# A nanobody against a stress-response A/B barrel protein

A lysine projects from a helix of the target, its positive charge lying beside a patch of leucine, isoleucine and phenylalanine. The target is a stress-response A/B barrel domain-containing protein from Alphaproteobacteria, possibly one domain of a longer chain, and the binder is a nanobody. All structures and binding effects described here are computed, and none is measured at the bench.

Target sequence: MINHIVLFKFKESLSLQDIDHLFTQIRKLSEFFPGIQNFSWGPNNSSYGLNRGFEYALFLQFDSEETRKQYGAHPLNEEISEKIVRPALENGLESSLVVDFETV

Starting nanobody: QVQLVESGGGLVQAGGSLRLSCAASGSISDYLFLGWYRQAPGKQRELVAAIARDSGRKYADSVKGRFTLSRDNAKNTVYLQMNSLKPEDTAVYYCNVDDKFDYWGQGTQVTVSS

Backbone model:
Amino acid sequence: MINHIVLFKFKESLSLQDIDHLFTQIRKLSEFFPGIQNFSWGPNNSSYGLNRGFEYALFLQFDSEETRKQYGAHPLNEEISEKIVRPALENGLESSLVVDFETV
Amino acid sequence: QVQLVESGGGLVQAGGSLRLSCAASGSISDYLFLGWYRQAPGKQRELVAAIARDSGRKYADSVKGRFTLSRDNAKNTVYLQMNSLKPEDTAVYYCNVDDKFDYWGQGTQVTVSS
């Protein structure tokens, strides 16, 4: 299992409805991959004071490296990233953080 | 803006067939996702069949082999052919088109009697 975590800093101008729709599209895409499991997302509610401005997170799991490669290379993943996710980010590269790790 | 109107629902005996139609008021050729969802009383809305652009069709396991999703872009219409219907297929069926905005129809009732 490969755990996939993405943290986001969205523009202040985004509504809660816009944010919900963004994650709904990612969820819909993930449902086309039988090797993706446990998709979830939500606002960052950590009380440690260490969020670094990342106010939202998503989580999912790939059952294999092959599934991760297929997901990452999918044309619709690229289109959602370009049309929906990137315009929503506050400050380009600094506004998303990706962590992938295998469960040990 | 796109408006969606479902039709073709009704009462049918188990083993029968129905064809649902979803007429869109605008073009559906540029969608990211389109398809059908259903909701039975007391249950959450669930996916029945969908197409993602640049991908194949996905069907719920419970309908695979019995239901067929199709579309006619010239008529801006999405179809769901439902064969070998079972009482557990009883639900309100909703059409969904998702591009920049998430559009839903008002639903059409399908009732399968045993």
């Amino acid at each position: 299992m490969i755990n996939h975590i993405v943290l986001f800093k969205f523009k202040e101008s985004l509504s809660l409805q816009d944010i919900d729709h963004l994650f709904t599209q990612i969820r819909k895409l993930s449902e086309f991959f039988p090797g993706i499991q446990n998709f979830s997302w939500g606002p960052n509610n950590s009380s440690y004071g260490l969020n670094r401005g990342f106010e939202y997170a998503l989580f999912l799991q790939f059952d294999s490296e092959e599934t991760r490669k297929q997901y990452g290379a999918h044309p619709l993943n690229e289109e959602i990233s370009e049309k929906i996710v990137r315009p929503a980010l506050e400050n380009g590269l600094e506004s998303s953080l990706v962590v992938d790790f295998e469960t040990v | 803006q796109v408006q969606l109107v479902e039709s073709g629902g009704g009462l049918v005996q188990a083993g029968g067939s129905l064809r649902l139609s979803c007429a869109a008021s605008g073009s559906i050729s540029d969608y990211l996702f389109l398809g059908w969802y259903r909701q039975a009383p007391g249950k959450q809305r669930e996916l029945v069949a969908a197409i993602a652009r640049d991908s194949g069709r996905k069907y719920a396991d419970s309908v695979k082999g019995r239901f067929t999703l199709s579309r006619d872009n010239a008529k801006n219409t999405v179809y769901l052919q439902m064969n070998s219907l079972k009482p557990e297929d009883t639900a309100v069926y909703y059409c969904n088109v998702d591009d920049k905005f998430d559009y839903w129809g008002q639903g059409t009732q399908v009732t399968v009697s045993s």

Numbering runs sequentially along each chain and follows no antibody scheme. Every swap is in the nanobody, and each variant is built from and compared with the current lead, initially the starting design.

## Charged side chains and the aromatic contact

What does Asp54Lys + Asp98Arg do? Asp54 in CDR2 lies near the like-charged target Glu79. Asp98 in CDR3 forms a salt bridge with target Lys28 and hydrogen bonds with target His21 and Gln25.

Prediction: Computed binding drops steeply, and no reliable pose emerges. Arginine facing the target's lysine could turn attraction into repulsion, although the two swaps cannot be separated.

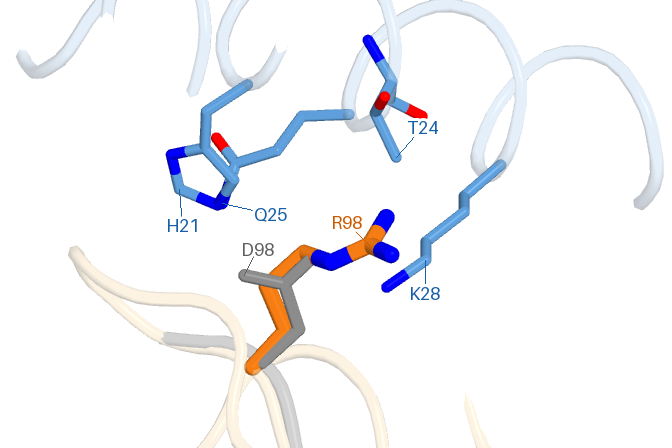
Asp98Arg is overlaid on the earlier pose near target His21, Thr24, Gln25 and Lys28, with the old side chain gray, the new one orange and the target blue. Each close-up shows one of several predicted models, with close polar atoms joined by dashes; the text follows the consensus of the predictions, so the two can differ.

How does Arg57Leu fare, given that this CDR2 arginine only grazes target Phe32?

Prediction: It scores about level with the current lead and is not kept. Leucine also just brushes the ring, so its hydrophobicity probably finds little use.

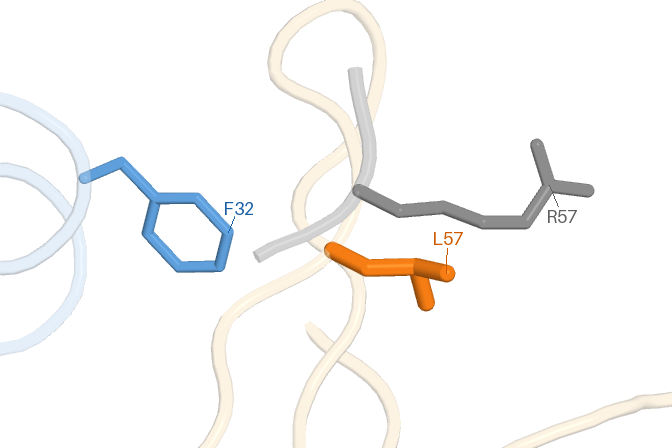
Arg57Leu is shown beside target Phe32.

What follows from Asp102Phe, where the CDR3 aspartate has a salt bridge to target Lys28?

Prediction: The variant is disfavored by the calculation, and its placement is uncertain. A bulky ring may suit this polar edge poorly; the result does not establish that the charge is needed.

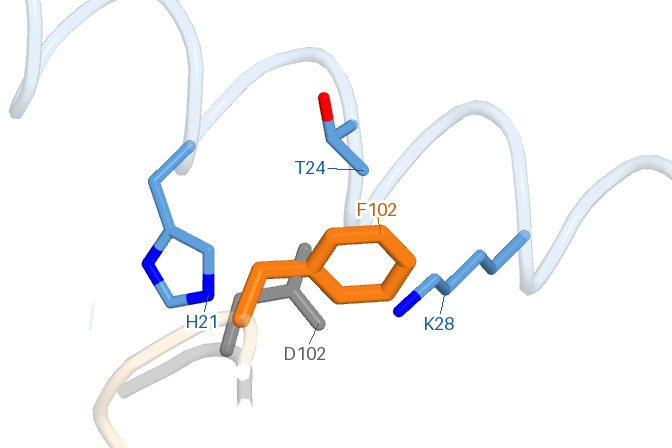
Asp102Phe is overlaid on the earlier pose near target His21, Thr24 and Lys28.

What about Phe33Tyr + Asp102Ser? Phe33 in CDR1 nestles among target Gln25, Lys28, Leu29, Phe32, Leu76 and Ile80, while Asp102 pairs with target Lys28.

Prediction: The pair scores below the current lead, with no dependable pose. Burying a tyrosine hydroxyl in a largely nonpolar pocket could be costly, but neither swap is tested alone.

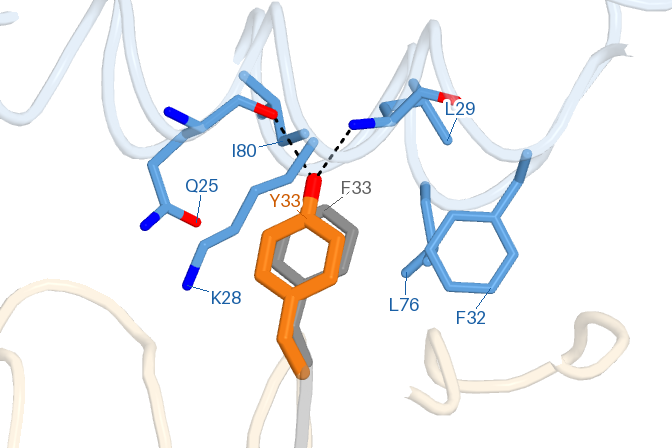
Phe33Tyr is shown among target Gln25, Lys28, Leu29, Phe32, Leu76 and Ile80.

Does Arg57Gln alter anything at the arginine's glancing contact with target Phe32?

Prediction: Computed binding is essentially unchanged, and arginine stays. Glutamine makes the same faint contact. Charged, nonpolar and neutral polar residues all fare alike, suggesting that this position contributes little.

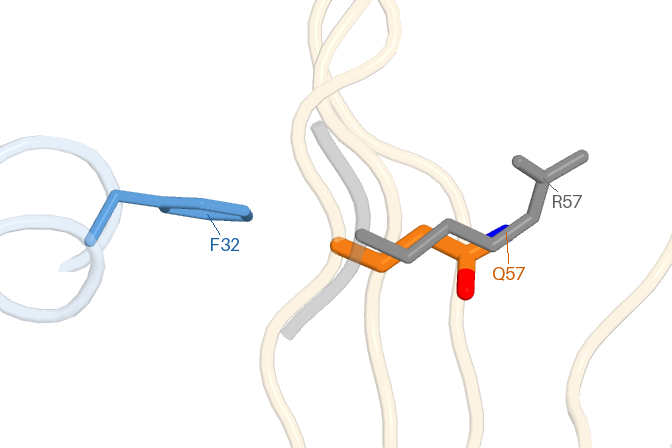
Arg57Gln is shown beside target Phe32.

What happens with Phe33Ser alone, in the pocket lined by target Leu29, Phe32, Leu76 and Ile80?

Prediction: The swap is predicted to impair binding severely, and the complex cannot be placed with confidence. Serine is probably too small and polar to replace the ring's hydrophobic packing.

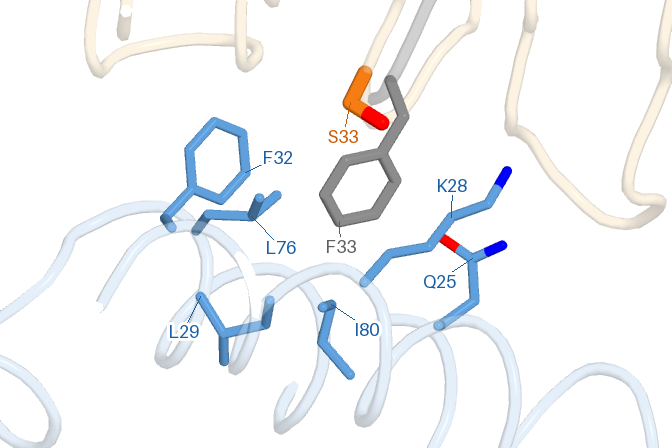
Phe33Ser is shown among target Gln25, Lys28, Leu29, Phe32, Leu76 and Ile80.

## Loop contacts around the pocket

How does Leu32Asn + Asp99Asn compare? Leu32 in CDR1 rests against target Leu76, and the backbone of Asp99 in CDR3 hydrogen-bonds to target Gln25.

Prediction: It scores far below the current lead and yields no trustworthy pose. A polar amide may be a poor partner for the target's leucine, though either swap could contribute.

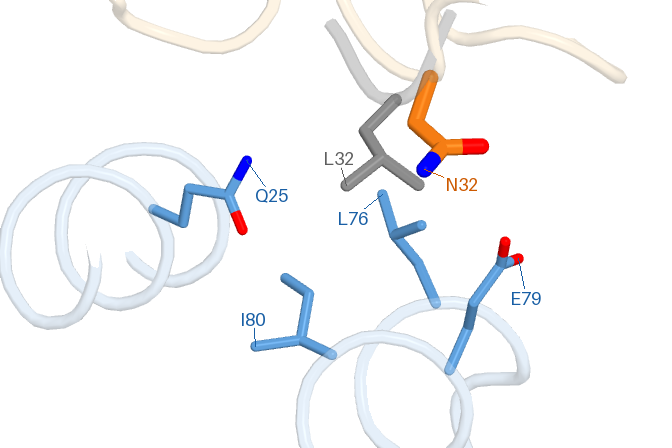
Leu32Asn is overlaid on the earlier pose near target Gln25, Leu76, Glu79 and Ile80.

What is the effect of Asp30Ser + Phe101Arg? Asp30 in CDR1 has no consistent target contact, and Phe101 in CDR3 only skims target His21.

Prediction: The calculation is roughly indifferent, and neither swap is retained. Ser30 finds no steady partner and Arg101 remains marginal, so both positions seem peripheral.

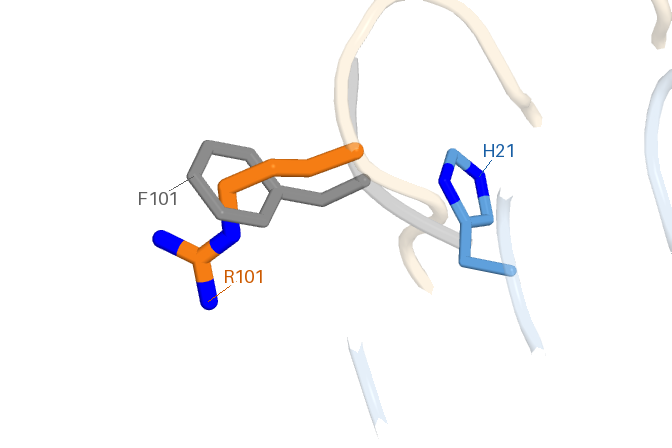
Phe101Arg is shown beside target His21.

What does Lys58Tyr do, where the CDR2 lysine hydrogen-bonds to the backbone of target Glu31 and lies against target Phe32?

Prediction: Computed binding goes down, and the pose becomes uncertain. A rigid ring may be unable to copy lysine's combination of a flexible nonpolar stem and a hydrogen-bonding tip.

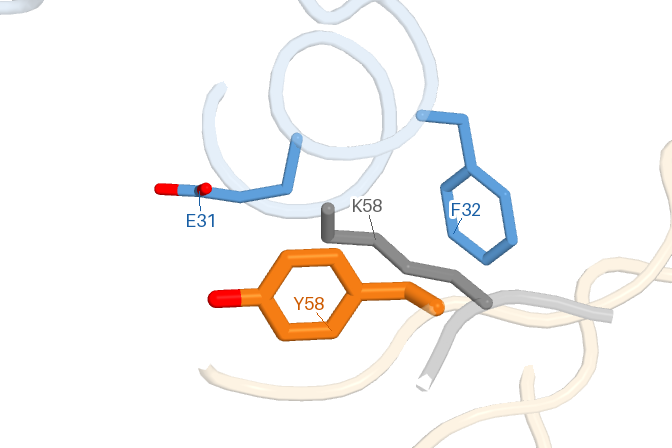
Lys58Tyr is shown beside target Glu31 and Phe32.

What comes of Asp99Ser, at a residue that reaches target Gln25 through its backbone?

Prediction: The variant is favored by the calculation and becomes the current lead. The backbone bond persists, while binder Asp102 loses its salt bridge to target Lys28. These contacts do not explain the gain; a smaller, uncharged residue may simply suit the loop.

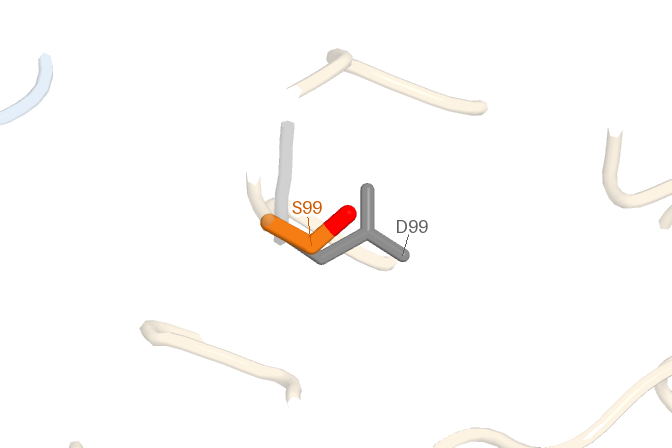
Asp99Ser is shown with no target residue near enough to draw.

How does Leu32Tyr + Lys100Ile fare? In the current lead, Leu32 touches target Leu76 and Glu79, while Lys100 in CDR3 only brushes target His21 and Ile84.

Prediction: Computed binding rises sharply, and both swaps are carried forward. Tyr32 spreads across target Gln25, Leu76, Glu79, Ile80 and Ile84 and hydrogen-bonds to Glu79, while Ile100 settles against target Ile84. Binder Arg53 and Asp54 also gain packing on target Leu76 and Pro75, respectively. Fuller coverage of nonpolar surface is the likely reason, with the credit belonging to the pair.

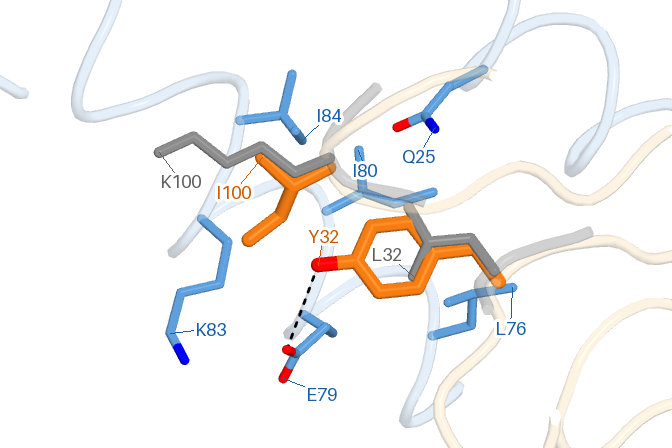
Leu32Tyr + Lys100Ile is shown against target Gln25, Leu76, Glu79, Ile80, Lys83 and Ile84.

## The CDR1 rings and neighboring loops

What happens with Tyr32His + Phe33Ser? Tyr32 covers the target surface from Leu76 to Ile84, and Phe33 fills the adjoining pocket.

Prediction: The pair is strongly disfavored by the calculation, with no convincing pose. Phe33Ser alone was already very costly in the starting design, so little can be inferred about histidine.

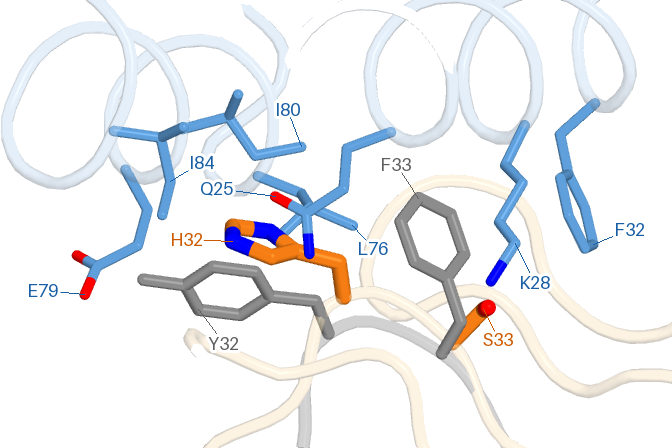
Tyr32His + Phe33Ser is overlaid on the earlier pose near target Gln25, Lys28, Phe32, Leu76, Glu79, Ile80 and Ile84.

What about Tyr32Leu + Asp98Ser? Tyr32 packs broadly and hydrogen-bonds to target Glu79, while Asp98 links target His21, Gln25 and Lys28.

Prediction: This variant scores far below the current lead. Leu32 retains only packing on target Glu79, and Ser98 offers target Lys28 a hydrogen bond in place of the salt bridge. Binder Ile100 leaves target Ile84. New CDR3 backbone bonds to target His21 and a restored bridge from binder Asp102 to target Lys28 apparently cannot compensate.

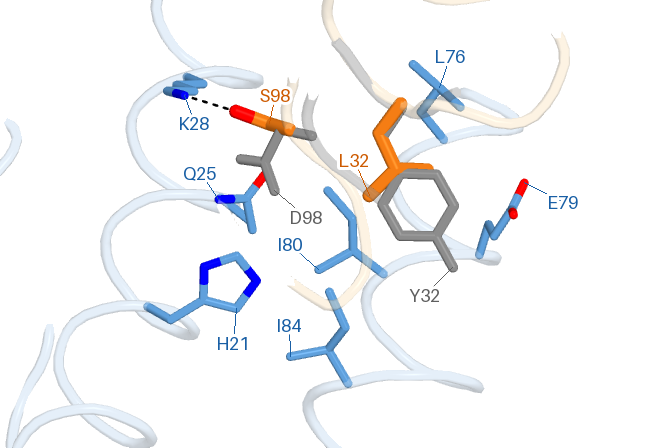
Tyr32Leu + Asp98Ser is shown near target His21, Gln25, Lys28, Leu76, Glu79, Ile80 and Ile84.

How does Phe33Ser + Gly56Tyr compare? Phe33 occupies the hydrophobic pocket, and Gly56 in CDR2 scarcely reaches target Phe32.

Prediction: Computed binding falls heavily, and no pose is well supported. Emptying the pocket could account for this by itself. The added ring provides no evident rescue, and its own effect is unknown.

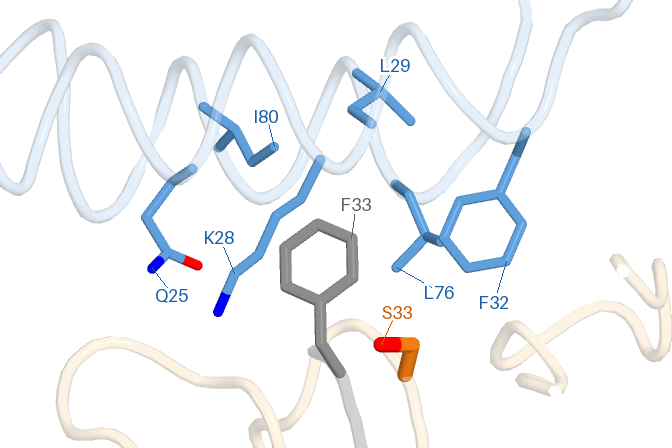
Phe33Ser is shown within reach of target Gln25, Lys28, Leu29, Phe32, Leu76 and Ile80.

What follows from Ala50Phe + Ser55Pro in CDR2? Ala50 lightly touches target Phe32, and Ser55 hydrogen-bonds to target His74.

Prediction: The pair is predicted to impair binding greatly. Phe50 packs against target Lys28 and Phe32, and Pro55 against target Phe32 and His74, without the hydrogen bond. Binder Ile100 gains target Lys83, but binder Tyr32, Phe33 and Arg53 lose contact with target Gln25, Phe32 and Leu76, respectively. The new side chains may displace better-fitting ones.

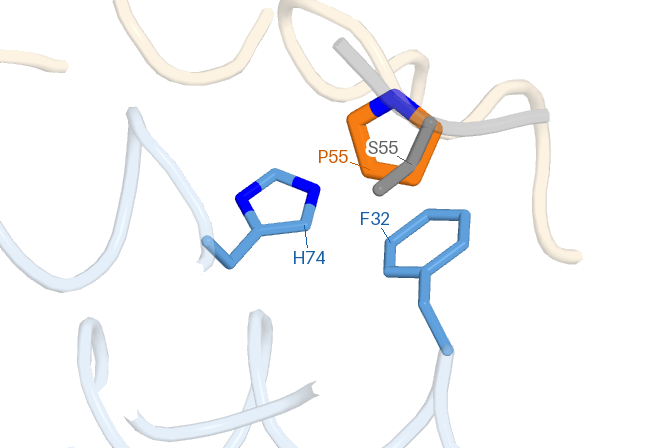
Ser55Pro is shown beside target Phe32 and His74.

## CDR3 along the lysine's helix

What does Asp98Ser do alone, where the aspartate has a salt bridge to target Lys28 and hydrogen bonds to target His21 and Gln25?

Prediction: Computed binding goes down. Ser98 hydrogen-bonds to target Gln25 and Lys28, binder Asp102 takes up a salt bridge with that lysine, and the CDR3 backbone shifts its bonding to target His21. Binder Tyr32 loses its hydrogen bond to target Glu79. A negative charge seems most useful at position 98 itself. The loss is smaller than with Tyr32Leu included, suggesting that the tyrosine also contributes.

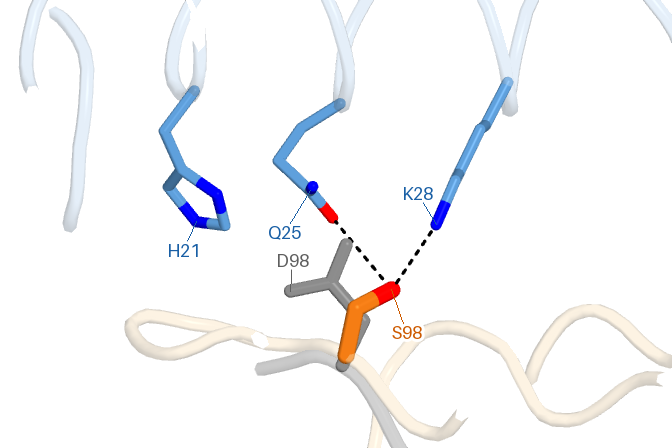
Asp98Ser is shown near target His21, Gln25 and Lys28.

How does Ser99Gly + Asp102Ser fare? The Ser99 backbone bonds to target Gln25, and Asp102 in the current lead rests against target His21.

Prediction: The pair scores above the current lead and is kept. The backbones of Gly99 and Ile100 hydrogen-bond to target His21, which Ser102 only grazes. Ile100 packs on target Lys83, and framework Tyr37 gains a hydrogen bond to target Lys28. Binder Tyr32 gives up target Gln25 and its hydrogen bond to Glu79, and binder Phe33 leaves target Ile80. Glycine's flexibility may let the loop settle differently, but neither swap is isolated.

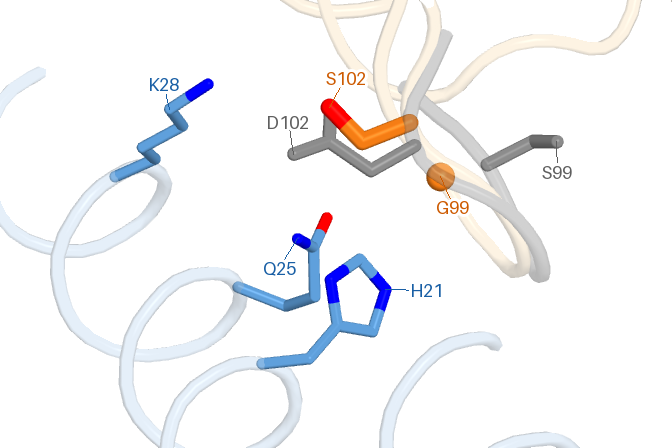
Ser99Gly + Asp102Ser is shown near target His21, Gln25 and Lys28.

## What this target wants from a binder

The best design overall carries Leu32Tyr + Asp99Gly + Lys100Ile + Asp102Ser. It is predicted to bind far better than the start, with a confidently modelled interface.

Final nanobody: QVQLVESGGGLVQAGGSLRLSCAASGSISDYYFLGWYRQAPGKQRELVAAIARDSGRKYADSVKGRFTLSRDNAKNTVYLQMNSLKPEDTAVYYCNVDGIFSYWGQGTQVTVSS

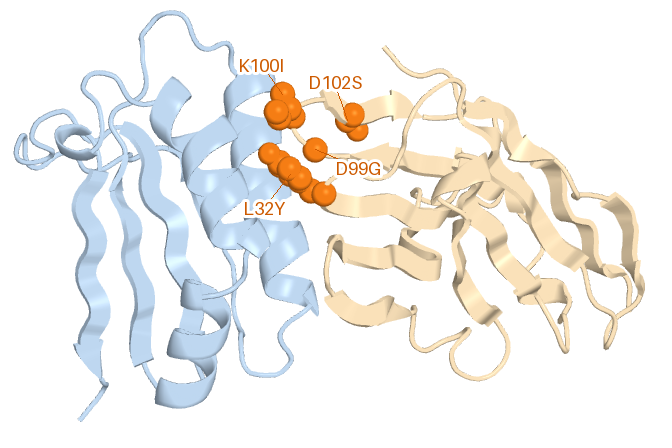
The final complex is shown with the target pale blue, the binder pale orange and side chains that differ from the start as orange spheres.

The predictions favor adjacent aromatic rings in CDR1: Phe33 in the pocket formed by target Leu29, Phe32 and Leu76, and Tyr32 across target Leu76, Glu79, Ile80 and Ile84. They also favor Asp98 facing target Lys28, which binder Asn96 and Tyr37 surround with hydrogen bonds.

In the rest of CDR3, the preferred combination has a small, uncharged residue at 99 and isoleucine at 100, with backbone bonds to target His21, and it accommodates serine at 102. In CDR2, the predictions favor keeping Lys58 against target Glu31 and Phe32. The best design also retains Arg53 paired with target Glu79 and Ser55 bonded to target His74. Binder positions 30, 57 and 101 appear tolerant of the swaps tried.

The calculations argue against shrinking Phe33, removing the charge at 98, or placing an aromatic ring at 58 or 102. They also disfavor Ala50Phe + Ser55Pro, whose added packing comes at the expense of existing contacts.